# Fitting a nanobody to an ORF6C domain

A site that mixes greasy side chains with polar groups and exposed backbone poses a chemical dilemma. A binder gains by shielding the greasy parts from water, but pays for any polar group it buries without a hydrogen-bond partner. Here a nanobody (VHH) faces such a patch of helices and loops on an ORF6C domain-containing protein from Lysinibacillus, whose sequence below may be a single domain.

Target: MPVLQQGECRRLRTAIGARIYQLTTIKGAQGPLYKALYSALKERYHVDSYSSIHPKDLQDAIRFVESWKG

Starting nanobody: QVQLVESGGGLVQTGDSLRLSCAASGRTSSILWMGWFRQAPGKERELVAAIYVSLGITYYADFAKGRFTISRDNAKNMLYLRMSSLKPEDTAVYYCAAMYLSRSPSEDSRYEYWGQGTQVTVSS

The predicted pose of the binder on its target:
């Protein structure tokens, strides 16, 4: 089963980081938001890790992250 | 487009508890964070506690951990700060604040709304 490659994982992680920074500049609050966003990705794509997302879903995952608020 | 009004401040003694309230009105559905800040004379305004509205995630400054509790009543659009074990160094004007993101996708902007503040004075 195809999963995200290293470069694709990096692209998704970059989008995640950019989104969390938009949602808060309070450093102590970023950890819980990261945890919540990674959990949302796992639920949306029915995977145990974001790195197991199918490569065909990468752009959808990035769009999901870019609009995510919780 | 959001109005914030604090209440519940006053003069208390060391060791007392006090609950501050903040009534939010207007377009409150876009709020990402609400929080309490304080400013003592001659000092910079500092974060006390914050809550991420949609997820209920809380954050506390080190001096507030274990003594203060932030909470929100969504139905009443109320933000609370319960302060216990108060000390003279907690003397300050306490401000309610709210933040949301701009709706413009080409320009991310944070808008902050602030109340007028409520004075808390803790005597020794």
């Amino acid at each position: 089963m195809p999963v995200l490659q290293q470069g694709e994982c990096r692209r998704l992680r970059t989008a995640i980081g950019a989104r969390i920074y938009q949602l808060t500049t309070i450093k102590g609050a970023q950890g819980p938001l990261y945890k919540a966003l990674y959990s949302a990705l796992k639920e949306r794509y029915h995977v145990d890790s974001y790195s197991s997302i199918h490569p065909k879903d990468l752009q959808d995952a990035i769009r999901f992250v870019e609009s995510w608020k919780g | 487009q959001v109005q914030l009004v604090e209440s519940g401040g006053g003069l208390v003694q060391t060791g007392d508890s006090l609950r501050l309230s903040c009534a939010a009105s207007g377009r409150t559905s876009s709020i990402l964070w609400m929080g309490w800040f304080r400013q003592a004379p001659g000092k910079e305004r500092e974060l006390v506690a914050a809550i991420y509205v949609s997820l209920g995630i809380t954050y506390y400054a080190d001096f507030a951990k274990g003594r203060f509790t932030i909470s929100r009543d969504n139905a009443k659009n109320m933000l609370y700060l319960r302060m216990s074990s108060l000390k003279p160094e907690d003397t300050a004007v306490y401000y309610c604040a709210a933040m949301y993101l701009s709706r413009s996708p080409s320009e991310d902007s944070r808008y902050e709304y602030w109340g007028q503040g409520t004075q808390v004075t803790v005597s020794s």

Nothing here is measured in a lab: structures and effects alike are computed predictions. Residues are numbered sequentially along each chain, not by an antibody scheme, and belong to the nanobody unless marked as the target's. Each design is made from and compared with the reference, the best design so far, which at first is the starting nanobody.

## L32A/Y52F

This design is predicted to bind more weakly. In the reference, L32 in CDR1 rests against target K69, while Y52 in CDR2 packs against target L33 and K69 and hydrogen-bonds to the K69 backbone. Alanine shortens the first side chain, and phenylalanine strips the hydroxyl from the second. No reliable pose emerges, so either loss could be responsible.

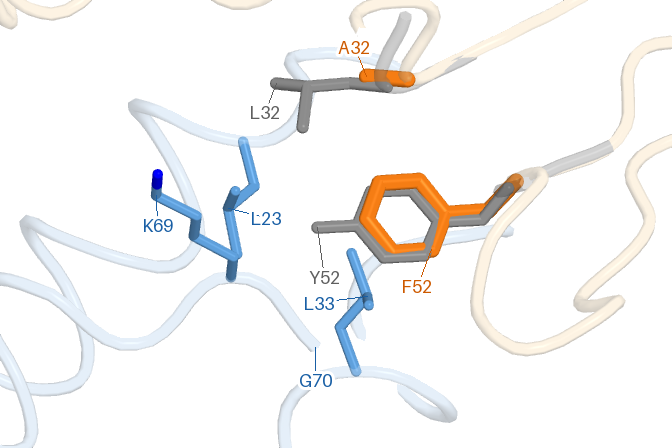
L32A and Y52F near target L23, L33 and K69, with old side chains in gray, new ones in orange and target residues in blue. Dashes in these pictures mark polar contacts in a single prediction; a bond that most other predictions lack is treated as absent in the text.

## Y52W/S54V

Predicted binding is reduced. Both CDR2 residues originally hydrogen-bond to the backbone of target K69. Tryptophan is larger than tyrosine and holds its donor elsewhere, and valine has no hydroxyl to replace serine's. The pair may therefore leave that backbone unsatisfied, though the new pose is too uncertain to tell.

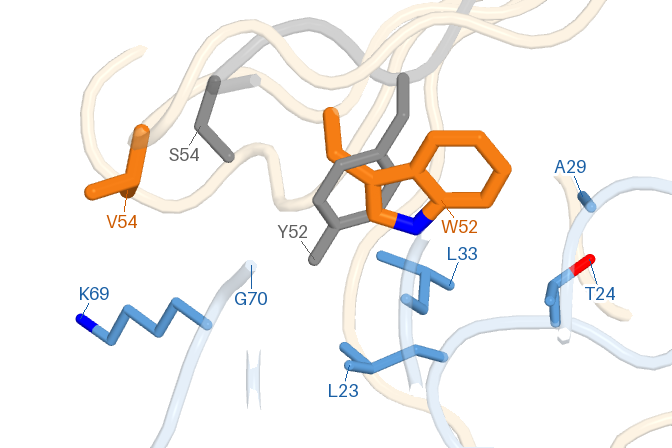
Y52W and S54V beside target L33, K69 and G70.

## Y52I/Y59H

The modelled interface deteriorates sharply. Isoleucine offers neither the ring nor the hydroxyl of Y52. Y59, also in CDR2, lies against target I26 and G28, a nonpolar surface that the smaller, more polar histidine may cover poorly. These remain inferences, as the design finds no dependable placement.

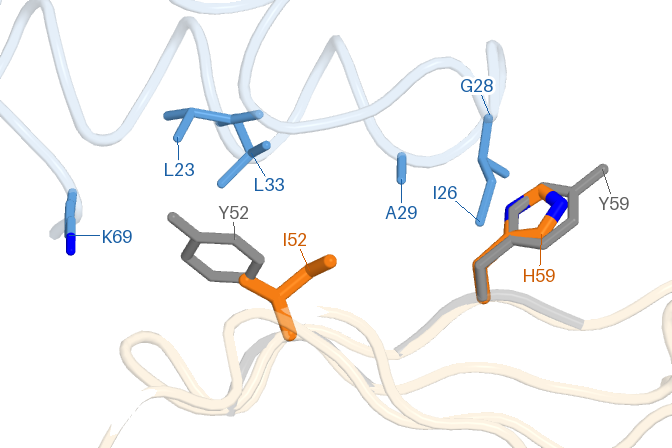
Y52I and Y59H laid onto the reference pose, near target I26, G28, L33 and K69.

## L55K/L101A

These swaps are predicted to be strongly deleterious. L55 in CDR2 sits against target W68 and G70, whereas L101 in CDR3 only grazes target R19, Q22 and L23. The resulting pose is unreliable. Putting a charge where leucine covered tryptophan is a plausible cause, but trimming L101 may also cost something.

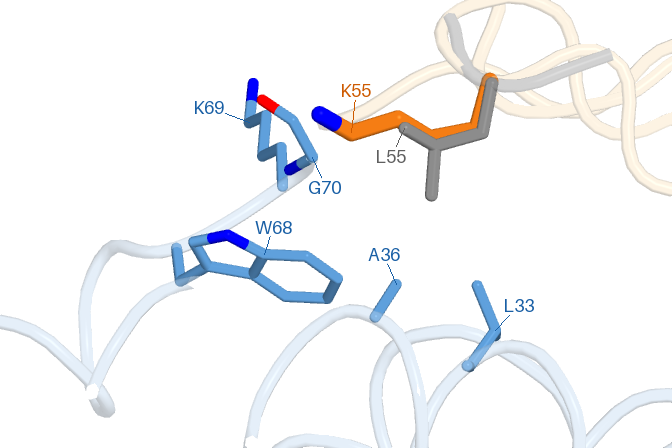
L55K laid onto the reference pose, beside target W68 and G70.

## S54Y/Y100E

This design is predicted to bind much more tightly, and it becomes the reference. Where S54 bonded to the backbone of target K69, Y54 both hydrogen-bonds to that lysine and packs against it. Tyrosine suits lysine because its ring can cover the hydrocarbon stem while its hydroxyl serves as a polar partner. W33 in CDR1 also gains contact with target I26.

Position 100 in CDR3 makes no lasting target contact as either residue. Y54 is thus the more visible explanation, but an indirect contribution from E100 cannot be excluded.

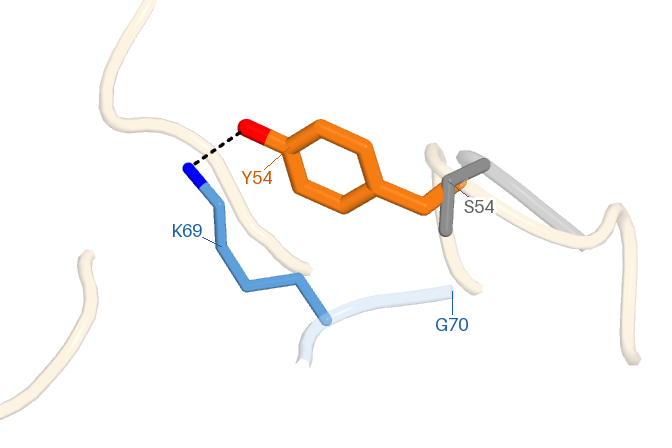
S54Y next to target K69 and G70.

## S29Y/L55Y

The modelled interaction gets much weaker. Position 29 in CDR1 only brushes target K69, before and after. Y55 keeps leucine's contacts with target W68 and G70 and reaches target A36 too, but its neighbours change partners. Y54 gains contact with target G70 and I57 with target A29, while Y54 loses its hydrogen bond to target K69, L32 leaves target L23, and Y59 leaves target G28. The larger ring may be nudging the nanobody out of register, so extra contact need not mean better fit.

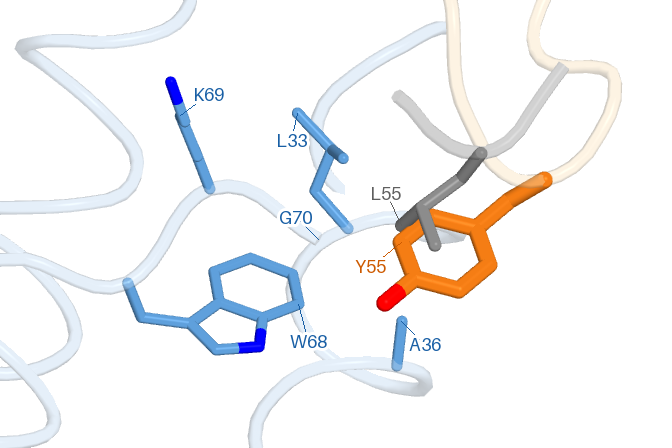
L55Y among target A36, W68 and G70.

## A50N/Y52F

Predicted binding is greatly reduced, and no trustworthy pose remains. A50 in CDR2 sits at the fringe of target I26, where asparagine would add bulk and polarity beside a greasy side chain. Phenylalanine again removes the hydroxyl that Y52 offers the target K69 backbone. Its second setback with a different partner suggests, without proving, that a ring alone is insufficient.

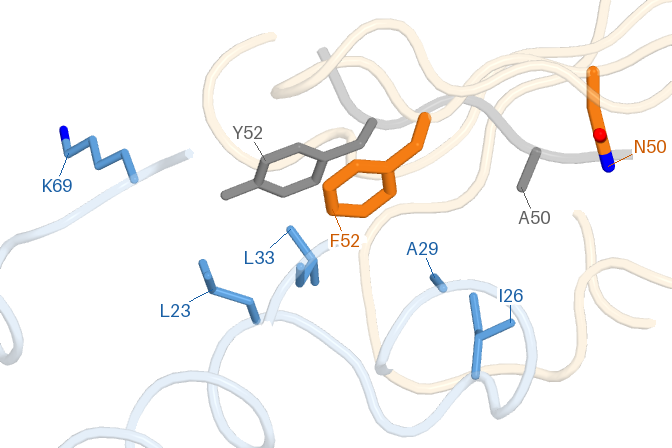
A50N and Y52F near target I26, L33 and K69.

## Y52N/Y54S

The design is predicted to bind far more weakly. Both tyrosines that pack against target K69 give way to short polar residues, and the pose becomes uncertain. Serine at 54 supported a pose in the starting nanobody, which casts suspicion on Y52N. Asparagine can hydrogen-bond, but probably lacks the reach and surface to stand in for tyrosine.

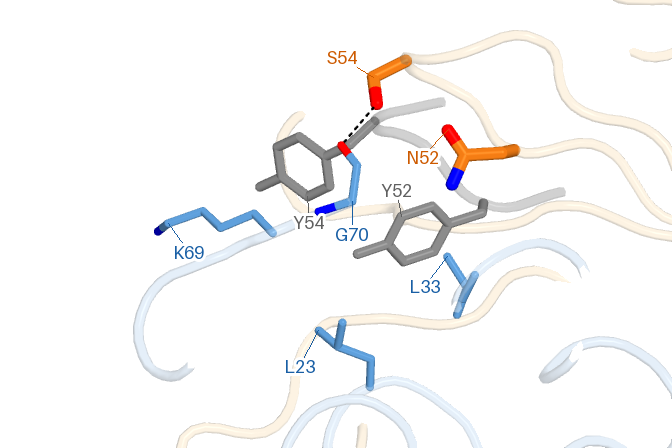
Y52N and Y54S near target L33, K69 and G70.

## W33F/Y52A

This pair is predicted to be highly deleterious. W33 hydrogen-bonds to the backbone of target L23 and packs against target T24, I26 and A29. Phenylalanine is smaller and lacks the indole NH, while alanine removes nearly all of Y52. Two residues that combine packing with backbone recognition change at once, and without a credible pose their costs cannot be separated.

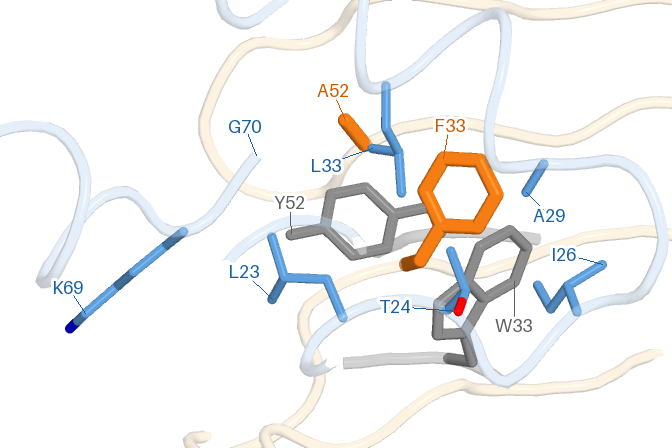
W33F and Y52A facing target L23, T24, I26, A29, L33 and K69.

## Y54W/I57W

The modelled interface deteriorates severely. Tryptophan replaces both the tyrosine bonded to target K69 and I57, the CDR2 residue lying against helical target residues P32 and L33. Two bulky indoles may overcrowd this loop, although no pose is firm enough to show a clash.

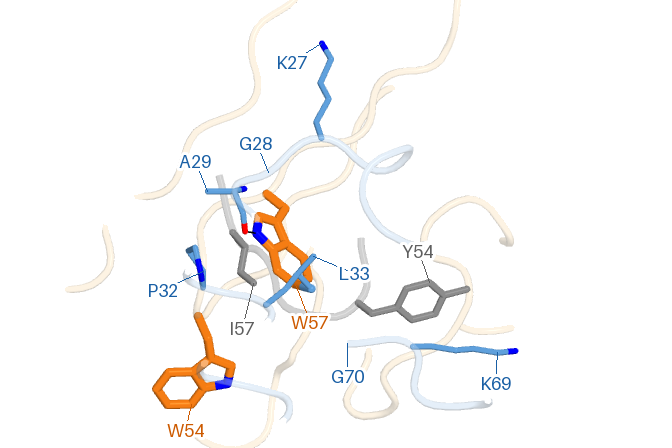
Y54W and I57W near target P32, L33 and K69.

## Y54I/S102H

Predicted binding is reduced here. I54 still packs against target K69 and adds G70, but it cannot make tyrosine's hydrogen bond. Position 102 in CDR3 stays at the edge of target Q22 as serine or histidine. The missing bond is the likelier cause, suggesting that packing is only part of the job at 54.

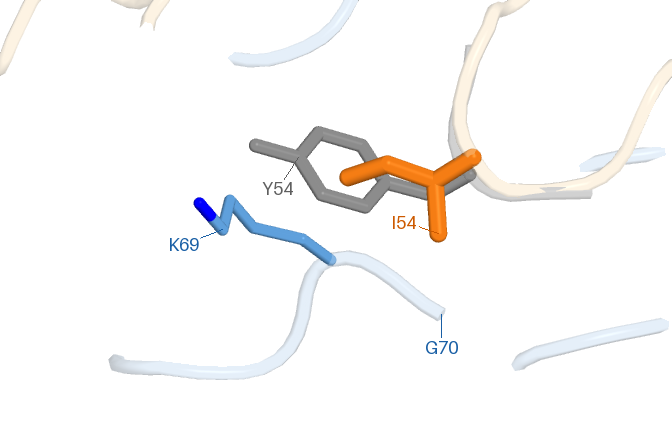
Y54I against target K69 and G70.

## Y52M/D108P

The modelled interaction becomes far weaker, with no convincing pose. Methionine is greasy enough for target L33, but it is flexible and cannot donate Y52's hydrogen bond to target K69. D108 in CDR3 has no persistent target contact in the reference, yet proline could distort that loop, so the blame may be shared.

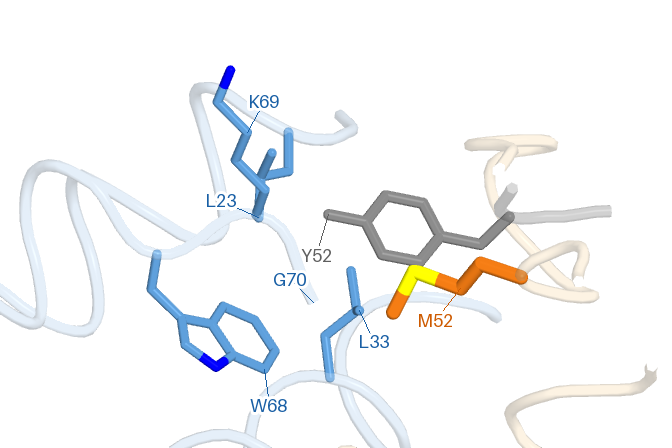
Y52M near target L33 and K69.

## Y59F/P105H

This design is predicted to bind more weakly. F59 keeps tyrosine's packing against target I26 and G28. In CDR3, H105 gives up proline's faint touch on target Y21, while R110 gains hydrogen bonds to the backbone of target Y21 and Q22. These contacts do not explain the decline.

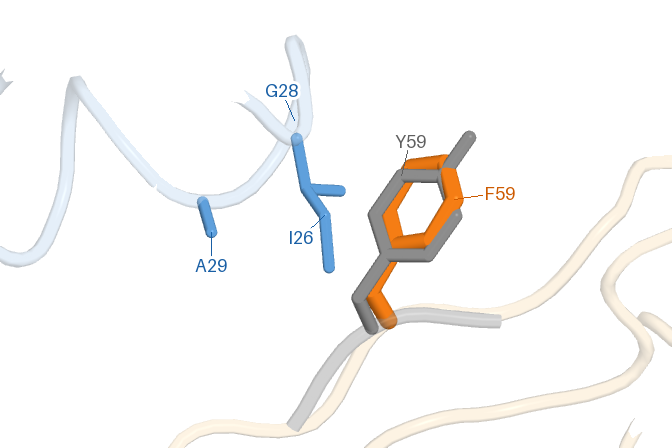
Y59F over target I26, G28 and A29.

## P105G/Y111F

Predicted binding is improved, and this design becomes the reference. G105 loses proline's marginal contact with target Y21. Also in CDR3, F111 packs against target I26, which Y111 only skimmed. Framework residue L47 joins in against I26, and W33 gains a hydrogen bond to target T24.

Dropping the hydroxyl may let the ring settle against isoleucine, and glycine may give the loop freedom to adjust. Neither swap is tested alone, so the credit stays with the pair.

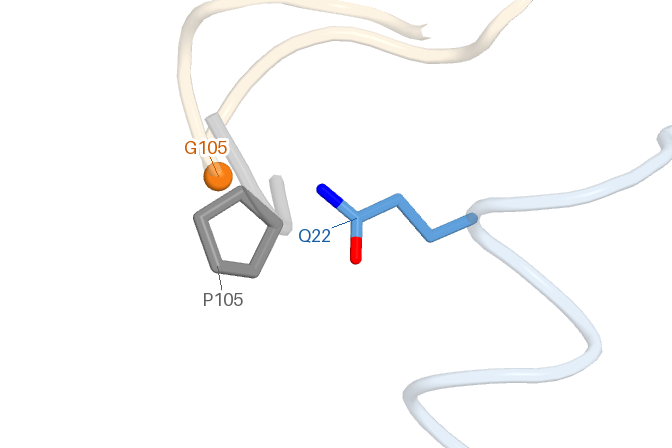
P105G shown with target Q22.

## L32F/Y52I

The modelled interface deteriorates markedly. L32 lies against target L23 and K69, where a rigid phenyl ring may fit badly. Isoleucine at 52 again forfeits tyrosine's ring and its bond to the target K69 backbone. As with the earlier Y52I design, no reliable pose results.

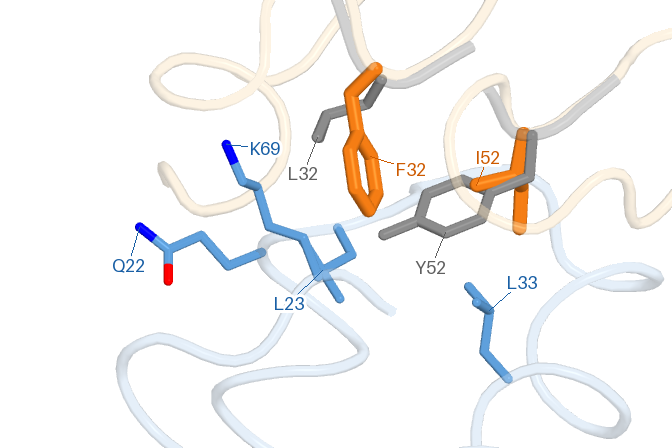
L32F and Y52I laid onto the reference pose, near target L23, L33 and K69.

## Y52E/F111A

These swaps are predicted to weaken binding greatly. Glutamate might look attractive near target K69, but Y52 bonds to that residue's backbone and also covers target L33, a poor neighbour for a charge. Alanine meanwhile removes the F111 ring from target I26. Either could account for the failure to find a dependable pose.

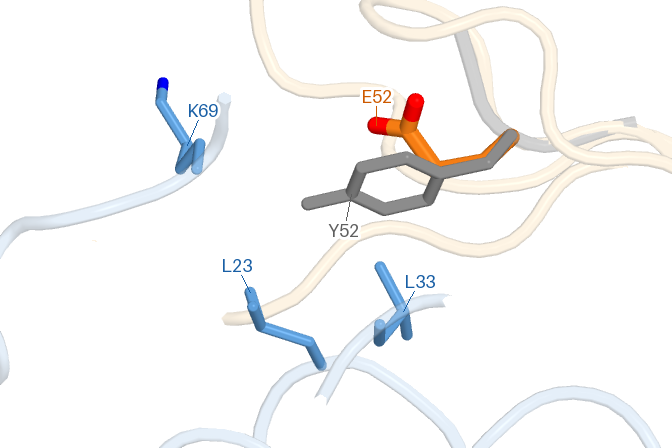
Y52E laid onto the reference pose, beside target L23, L33 and K69.

## I57V/Y59F

The modelled interaction gets weaker. V57 still meets target P32 and L33, and F59 keeps target I26 and G28 while adding K27, but L47 loses contact with target I26. Slightly looser packing could be responsible. Both designs containing Y59F fall behind, though the contacts show no clear role for the tyrosine hydroxyl.

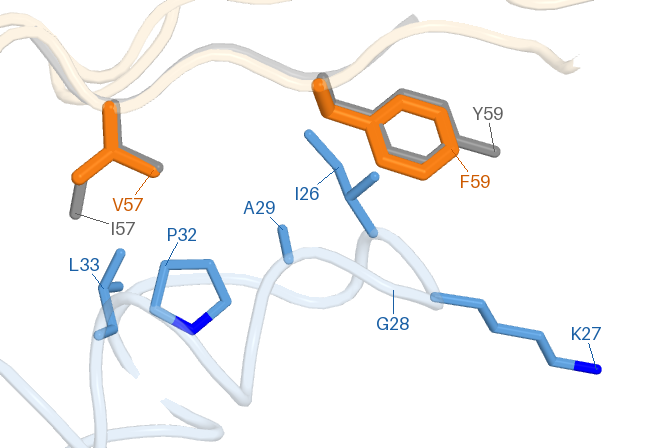
I57V and Y59F along target I26, K27, G28, P32 and L33.

## Y54S/M99R

The pair is predicted to be deleterious. S54 returns to bonding with the backbone of target K69, without tyrosine's packing. In CDR3, M99 only skirts target L23 through I26, whereas R99 hydrogen-bonds to the backbone of target Q22 and L23. S109 trades its bond to the target Q22 backbone for one to target T25, and W33 loses its bond to target T24. Arginine's new bonds seem to come at the expense of existing ones, and the missing ring at 54 may add to the cost.

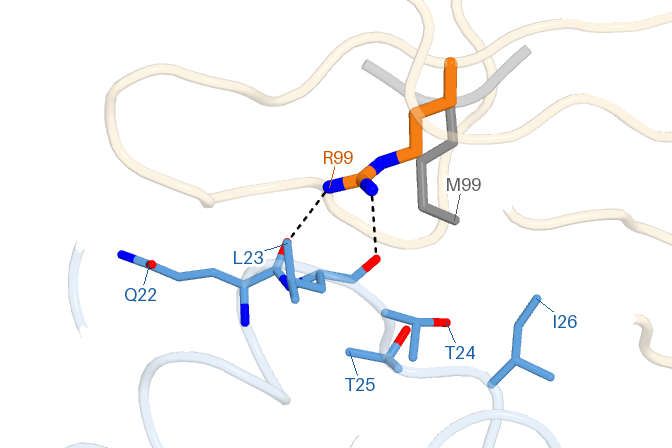
M99R beside target Q22, L23, T24, T25 and I26.

## The resulting nanobody

The best design overall carries S54Y/Y100E/P105G/Y111F. It is predicted to bind much more tightly than the starting nanobody, and its interface is modelled with confidence.

Final nanobody: QVQLVESGGGLVQTGDSLRLSCAASGRTSSILWMGWFRQAPGKERELVAAIYVYLGITYYADFAKGRFTISRDNAKNMLYLRMSSLKPEDTAVYYCAAMELSRSGSEDSRFEYWGQGTQVTVSS

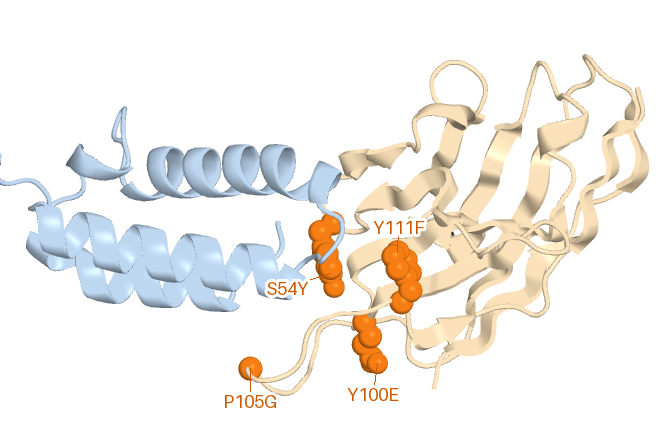
The final complex, with the target in pale blue, the nanobody in pale orange and side chains that differ from the start as orange spheres.

## What this target wants from a binder

The predictions favor aromatic residues that pack and hydrogen-bond at once. Y52 covers target L33 and K69 and bonds to the K69 backbone, and every design replacing it loses a reliable pose, though always alongside a second swap. Y54 engages the same lysine, and W33 bonds to target T24 and the L23 backbone.

Around these, the predictions favor nonpolar surface of the right size: L32 against target L23 and K69, L55 against target W68 and G70, and I57 against target P32 and L33. Target I26 gathers W33, L47, Y59 and F111 around it. CDR3 supplies a more polar rim, with D108 bonding to target Y21 and S109 to target Q22 and T25, while L101 rests against target Q22.

The predictions argue against removing the tyrosines at 52, 54 and 59, placing charge against the greasy patches, or putting large rings at 55 and 57. Since all swaps come in pairs, these cautions are inferences about individual positions. An added contact is worth pursuing chiefly when the existing packing and hydrogen bonds survive it.